User: I have a nanobody designed against a Rha family transcriptional regulator from Enterobacteriaceae.

Target: MKKLIKLVNGVPVVSTEVIATEFGRRHDNVMQNIRSLISSGHLGALDFKDSSYTSKQNKEIACYELTERGFLIAMPFIGGDRG

Starting nanobody: DVQLVESGGGLVQAGGSLGLSCAASGTISGLYAMGWYRQAPGKQREMVATSINDGSTLYADSAKGRFTISRDNAKNTVYLQMNSLKPEDTAVYYCNYLARIRSFELKQYWGQGTQVTVSS

In silico complex, binder last:
């Protein structure tokens, strides 16, 4: 969604929090998938960036921001739990 | 709509080779990536190889040096050449196509899966 995409240094990205909401998954499960893809080398340094967001309880929560390439690599592993 | 047809699976002895093919019926607009994934019994699905529209390819560490992904964009077909096969390569292999509708909006297609069995 355009309103959920932000620019970081001119590069469009989407956060793992937004991804979790769109796919109906827990954010910590999405984070686990992304960390696994990073450790296996499937996501490279140009595909993601460490970030954070503020929770409803005013706490800073770690997340990732994915480029479109990063999202493309991650998508086959994130979907399907609502099927 | 798009349907994917996988072929080339089967039974092969360790050390052997197989070539997999996946053809898309219809025109895939905005094609962004074609990939091969596999799932063995009791295991999670894993990426084997992916060909991305920026010209890059990704391989799982277990596939590097043994498997080669290639694509024929004119035929909307992706291939996986698998050499030096090991019993650990036994799995159902699925092709995956990702088409870009717009920024961060992808349409995903999966094949039905083809069984690859490598006997020792």
């Amino acid at each position: 969604m355009k309103k959920l995409i932000k620019l970081v240094n001119g590069v469009p990205v989407v956060s793992t929090e937004v991804i979790a909401t769109e796919f109906g998954r827990r954010h910590d499960n999405v984070m686990q998938n992304i960390r696994s893809l990073i450790s296996s080398g499937h996501l490279g340094a140009l595909d993601f960036k460490d970030s954070s967001y503020t929770s409803k309880q005013n706490k800073e929560i770690a997340c990732y921001e994915l480029t479109e390439r990063g999202f493309l690599i991650a998508m086959p592993f994130i979907g399907g739990d609502r099927g | 709509d798009v349907q994917l047809v996988e072929s080339g699976g089967g039974l092969v002895q360790a050390g052997g080779s197989l070539g997999l093919s996946c053809a898309a019926s219809g025109t895939i607009s905005g094609l962004y990536a074609m990939g091969w994934y596999r799932q063995a019994p009791g295991k999670q699905r894993e990426m084997v190889a992916t060909s991305i529209n920026d010209g890059s390819t990704l391989y799982a560490d277990s596939a590097k040096g043994r498997f080669t992904i290639s694509r024929d964009n004119a035929k909307n077909t992706v291939y996986l050449q698998m050499n030096s096969l090991k019993p650990e390569d036994t799995a159902v292999y699925y092709c995956n196509y990702l088409a870009r509708i717009r920024s961060f909006e992808l349409k995903q297609y999966w094949g039905q899966g083809t069984q690859v069995t490598v006997s020792s």

How does it sit?

Advisor: The structures are computed, so every effect on binding is an estimate that no experiment has checked. Numbering runs sequentially along each chain, without an antibody scheme.

The nanobody covers a largely helical patch. In CDR3, Phe104 nestles among target residues including Val13 and Phe71, Leu98 and Leu106 meet target Leu72, and Arg100 pairs with target Glu68. CDR1 also reaches Leu72, while CDR2 engages the target's Arg69 and Ile73. Framework residues Tyr37, Met47 and Trp110 together cover its His42, Pro76 and Phe77.

Each replacement is made in the reference, the best design so far, and compared with it.

User: Binder Tyr32, in CDR1, rests against target Leu72. What does Y32I do?

Advisor: It is predicted to weaken binding sharply, and the starting design stays the reference. No reliable pose emerges. Isoleucine branches close to the backbone, which may suit this loop poorly.

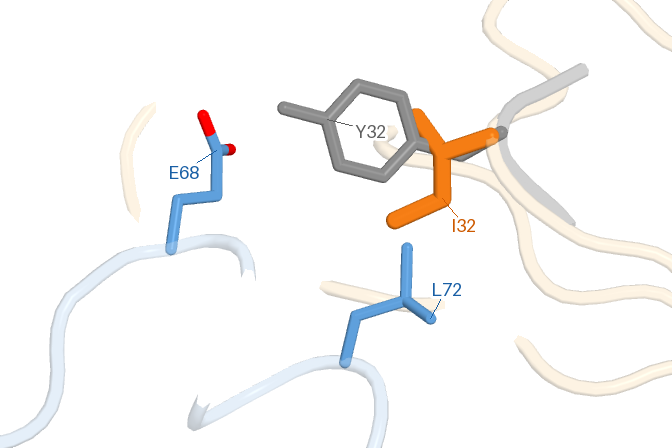
Y32I overlaid on the reference pose near target Glu68 and Leu72, with the old side chain gray, the new one orange and target residues blue. Dashes in these pictures mark polar contacts in a single prediction; only those that persist from model to model count as bonds in the text.

User: Binder Arg100 forms a salt bridge with target Glu68. What about R100L?

Advisor: Predicted binding is about the same, so the reference stands. Leucine lies against Glu68 and target Phe71, and binder Ser103 gains a hydrogen bond to Glu68. These contacts may offset the lost charge pair.

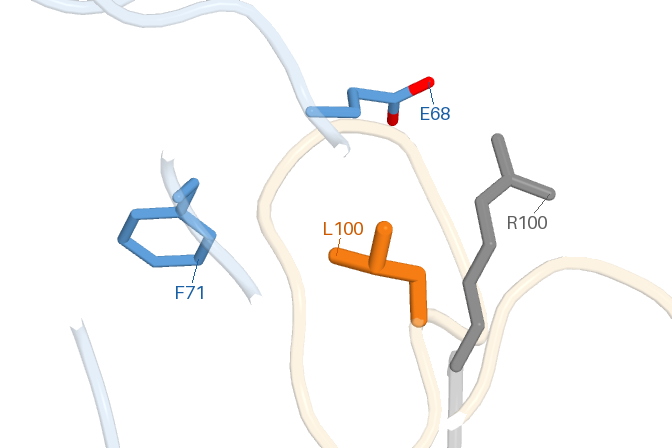
R100L with target Glu68 and Phe71.

User: And Y32L, at the tyrosine touching target Leu72?

Advisor: It leaves predicted binding essentially unchanged and is not kept. Leucine still meets Leu72, though the pose shifts, bringing binder Met47 and Thr50 against target Pro76. The aromatic ring seems dispensable.

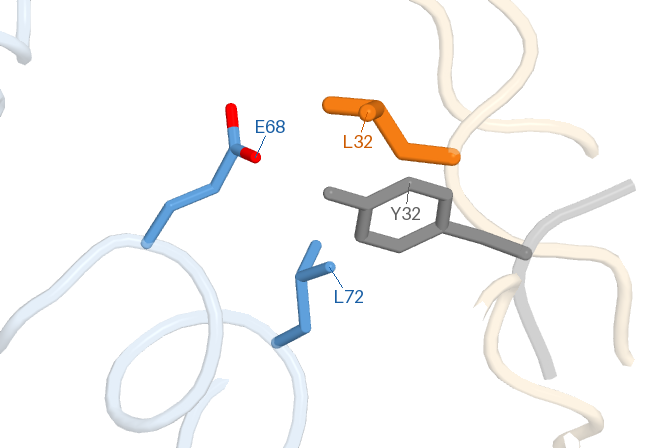
Y32L with target Glu68 and Leu72.

User: Binder Phe104 contacts target Ile5, Pro12, Val13, Val14, Thr67, Glu68 and Phe71, with a backbone hydrogen bond to Glu68. How does F104M fare?

Advisor: This variant is predicted to weaken binding and is dropped. Its placement is uncertain, but flexible methionine probably fills this mostly hydrophobic pocket less well than a flat ring.

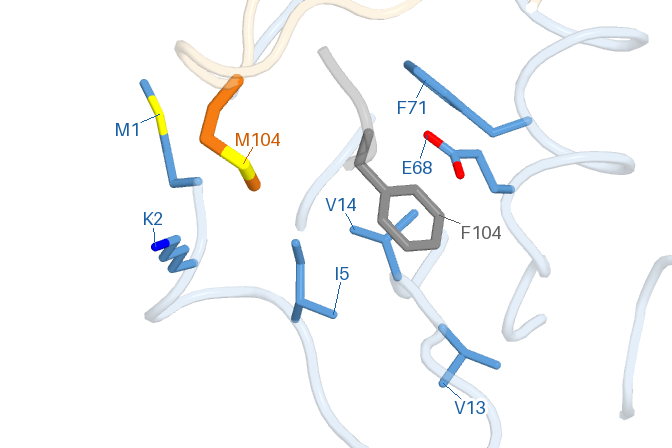
F104M overlaid on the reference pose, with target residues including Ile5, Val13, Val14 and Phe71.

User: Binder Gln108, in CDR3, only grazes target Met75 and Pro76. What happens with Q108E?

Advisor: The replacement is predicted to strengthen binding, and this variant becomes the reference. Glutamate merely brushes Pro76, so direct contacts don't explain the gain. Its negative charge may suit the nearby target loop that carries Arg82.

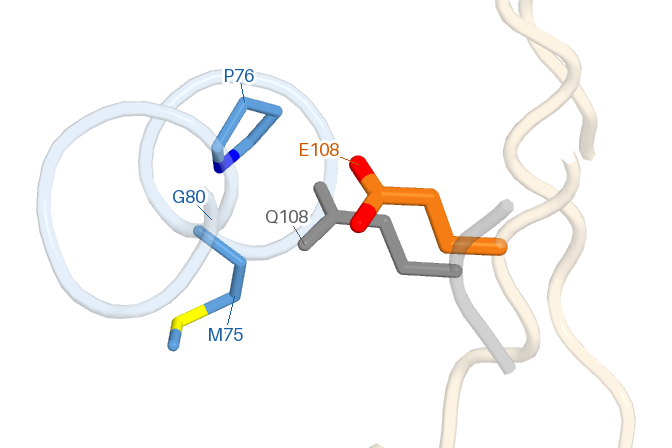
Q108E with target Met75, Pro76 and Gly80.

User: Binder Leu58, in CDR2, now lies against target His42 and Ile73. What about L58I?

Advisor: Binding is predicted to weaken, so leucine stays. Isoleucine keeps both contacts and adds target Phe77, while binder Met47 loses His42. The earlier branch point may disturb neighboring packing.

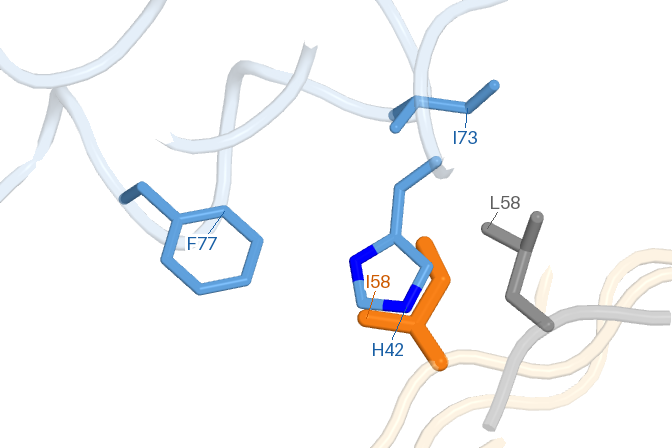
L58I with target His42, Ile73 and Phe77.

User: Binder Ile52, also in CDR2, touches target Ile73. What does I52L do?

Advisor: It is predicted to weaken binding and is set aside. Leucine reaches target Arg69 and Leu72 as well as Ile73, so contact loss is no explanation. Isoleucine's shape may simply fit better.

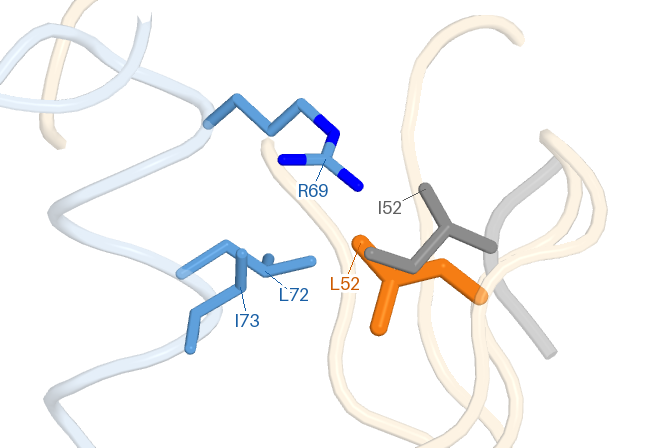
I52L with target Arg69, Leu72 and Ile73.

User: What about R100K, at the arginine paired with target Glu68?

Advisor: The prediction shows no real change, and arginine stays. Lysine preserves the salt bridge. The pose shifts, with binder Tyr32 and Tyr37 gaining hydrogen bonds to the target backbone while Leu31 and Met47 lose contacts, apparently an even trade.

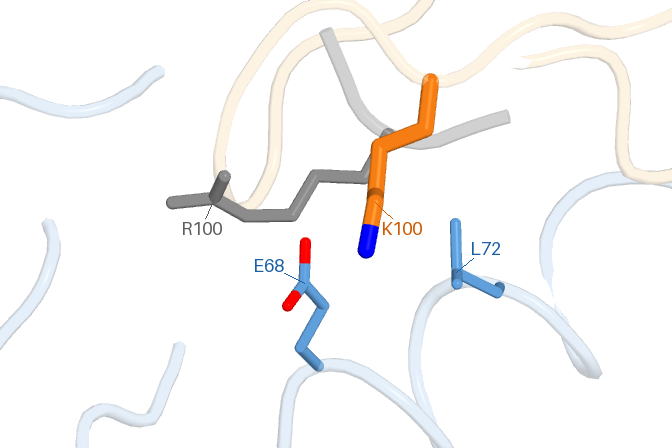
R100K with target Glu68 and Leu72.

User: Binder Ser56, in CDR2, hydrogen-bonds to target Arg69. How does S56E do?

Advisor: Glutamate is predicted to weaken binding and is not adopted. It forms a salt bridge with Arg69, but binder Leu31 loses target Leu72 and Met47 loses target His42. A longer side chain may be hard to accommodate here, even with a complementary charge.

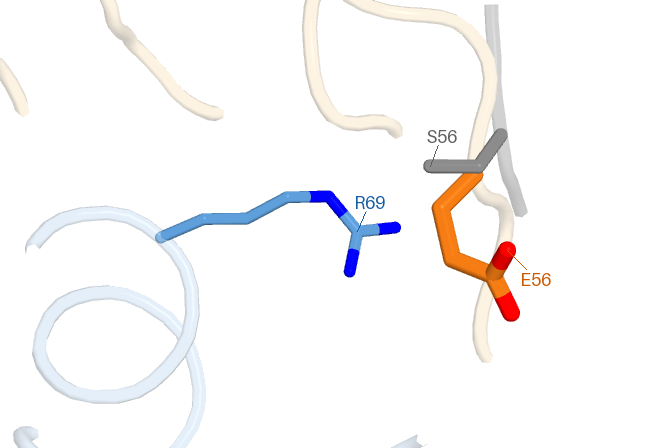
S56E with target Arg69.

User: Binder Glu105, in CDR3, skims target Phe71. And E105S?

Advisor: Predicted binding holds about level, so the reference stands. Serine likewise just skims Phe71, and contacts elsewhere are both gained and lost. This side chain probably contributes little.

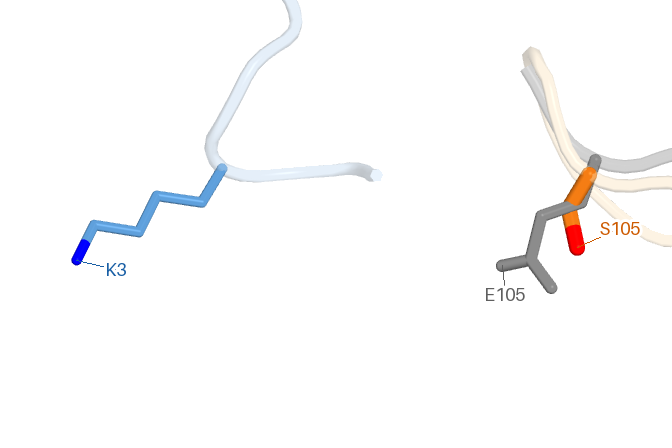
E105S with target Lys3.

User: Binder Leu98 sits against target Leu72 and Pro76. What does L98V do?

Advisor: That replacement is predicted to weaken binding, and leucine remains. Valine keeps Leu72 but trades Pro76 for target Met75, while binder Leu31 loses its hold on target Arg69 and Leu72. Leucine's extra reach probably matters, despite new contacts elsewhere.

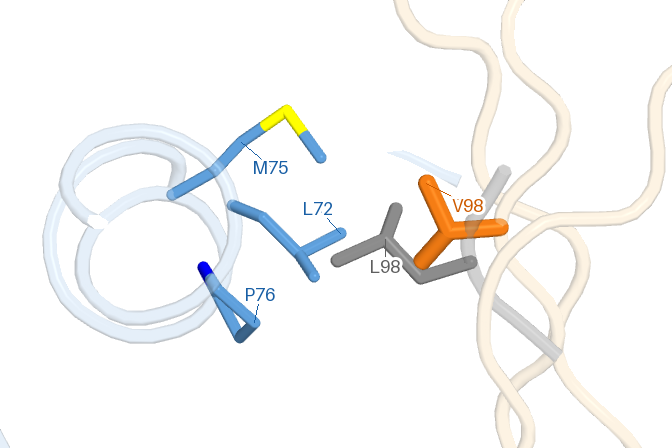
L98V with target Leu72, Met75 and Pro76.

User: What about F104A, at the ring in the pocket by target Val13 and Phe71?

Advisor: Alanine is predicted to weaken binding and is discarded. It retains only a faint contact with target Ile5, and the pose shifts, with binder Leu98 losing target Pro76 and Leu106 losing target Leu72. Emptying the pocket seems to remove CDR3's anchor.

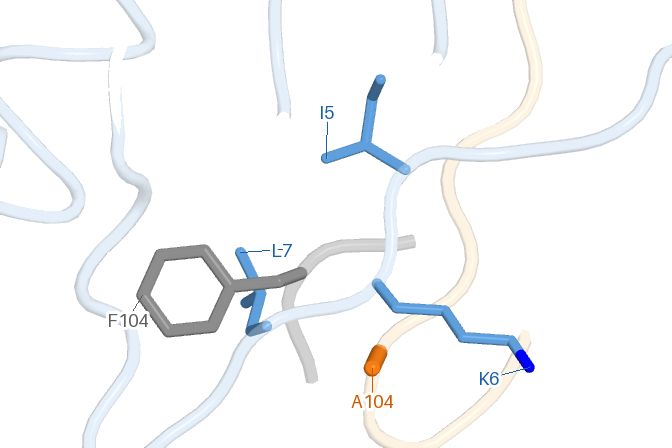
F104A with target Ile5, Lys6 and Leu7, the old binder overlaid on the new pose.

User: And L58G, at the leucine against target His42 and Ile73?

Advisor: Binding is predicted to stay much the same, and the reference is retained. Glycine only brushes target His42 and Phe77, but in a shifted pose binder Tyr32 and Ala33 gain contacts. Losing this side chain seems easier to absorb than reshaping it to isoleucine.

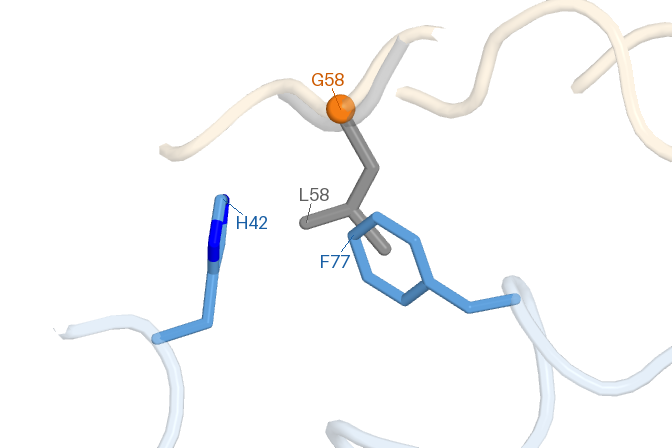
L58G with target His42 and Phe77, the old binder overlaid on the new pose.

User: In the current reference, binder Tyr32 makes only slight contact with target Leu72. How does Y32S fare?

Advisor: It is predicted to strengthen binding, making a new reference alongside Q108E. Serine also hardly meets Leu72, but neighboring Leu31 gains contact with target Glu68. A small polar residue may let CDR1 settle in a way that leucine and isoleucine do not.

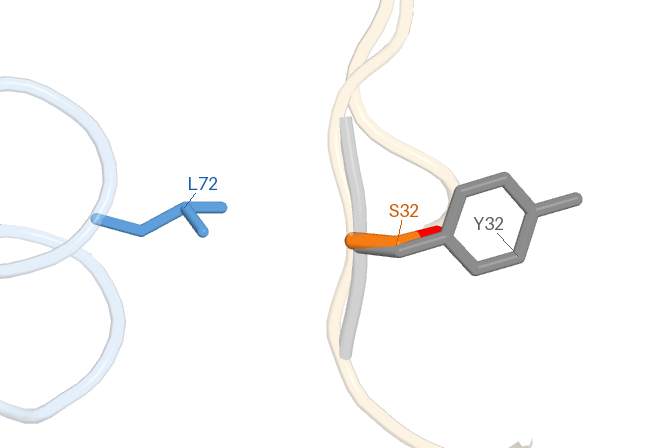
Y32S with target Leu72.

User: What happens with S56N, at the serine hydrogen-bonded to target Arg69?

Advisor: Binding is predicted to weaken greatly, so the variant is dropped. Asparagine touches Arg69 without the hydrogen bond. As with glutamate, added bulk may be the trouble, though the contacts don't account for so large an effect.

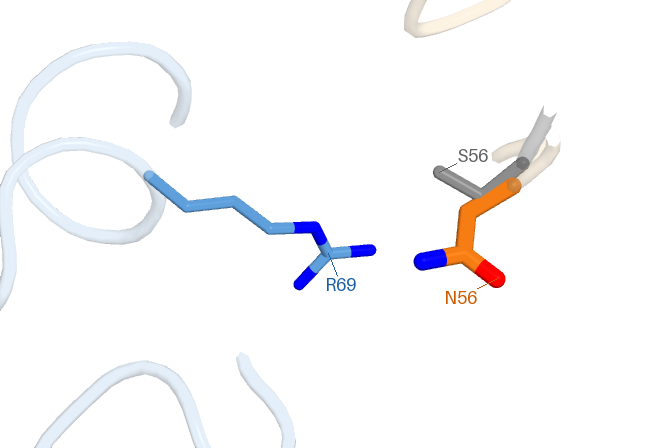
S56N with target Arg69.

User: And S56G, at that same serine?

Advisor: Glycine is predicted to strengthen binding and joins the reference. The hydrogen bond disappears, as do binder Leu31's contact with target Glu68 and Leu58's with target Ile73, but binder Asp54 now nestles against Arg69. Extra room or backbone freedom seems to matter more than a bond from position 56.

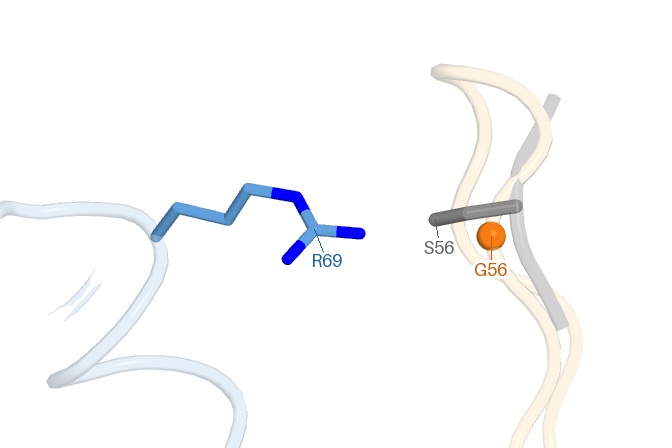
S56G with target Arg69.

User: Binder Ala33, in CDR1, lightly touches target Leu72. What about A33L?

Advisor: It is predicted to weaken binding, and alanine stays. Leucine contacts target Leu72 and Pro76, but binder Leu98 loses Pro76 and Tyr59 loses its backbone hydrogen bond to target His42. The larger side chain probably competes for space that Leu98 already uses.

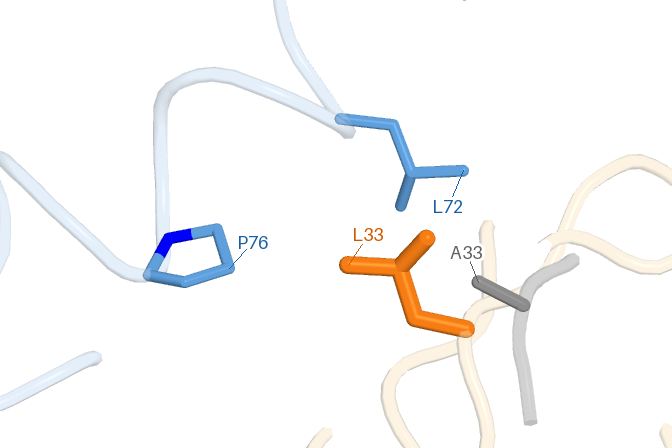
A33L with target Leu72 and Pro76.

User: What does F104L do to the ring lodged among target Ile5, Val13, Val14 and Phe71?

Advisor: Leucine is predicted to weaken binding severely and is not kept. No dependable pose is found. Together with methionine and alanine, this suggests that hydrophobicity alone is insufficient and the pocket favors the ring's size and shape.

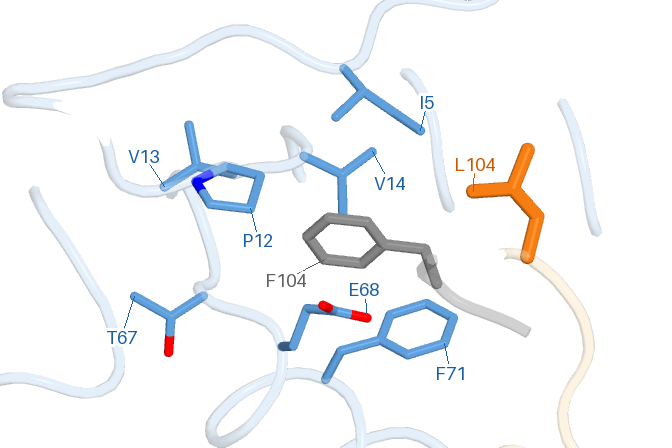
F104L overlaid on the reference pose, with target residues including Ile5, Val13, Val14 and Phe71.

User: Which design comes out best overall?

Advisor: The one carrying Y32S, S56G and Q108E: DVQLVESGGGLVQAGGSLGLSCAASGTISGLSAMGWYRQAPGKQREMVATSINDGGTLYADSAKGRFTISRDNAKNTVYLQMNSLKPEDTAVYYCNYLARIRSFELKEYWGQGTQVTVSS

It is predicted to bind far more strongly than the start, with a confidently modeled interface. Binder Glu108 now forms a salt bridge with target Arg82, which also contacts binder Tyr37 and Trp110, while Gln44 hydrogen-bonds to the backbone of target Gly80.

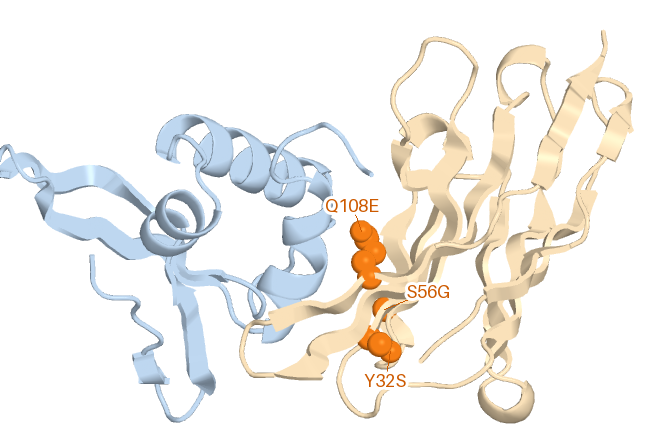
The final complex, with the target pale blue, the binder pale orange and side chains that differ from the start as orange spheres.

User: So what does this target want from a binder?

Advisor: The predictions favor phenylalanine at binder position 104, filling the pocket by target Val13 and Phe71. They favor hydrophobic cover for the target's Leu72, Ile73 and Pro76, with leucine at 98 and isoleucine at 52, supported by Leu31 and Leu106, which were not varied. Acidic residues face the target's arginines: Asp54 at Arg69 and Glu108 at Arg82. Small residues suit the flanks, with serine at 32, alanine at 33 and glycine at 56, while positions 100 and 105 tolerate the changes tried.

They disfavor giving up the ring at 104, shortening Leu98, enlarging 33 or 56, leucine at 52, and isoleucine at 32 or 58. An added contact or salt bridge is no guarantee of stronger predicted binding, particularly when neighboring contacts are lost.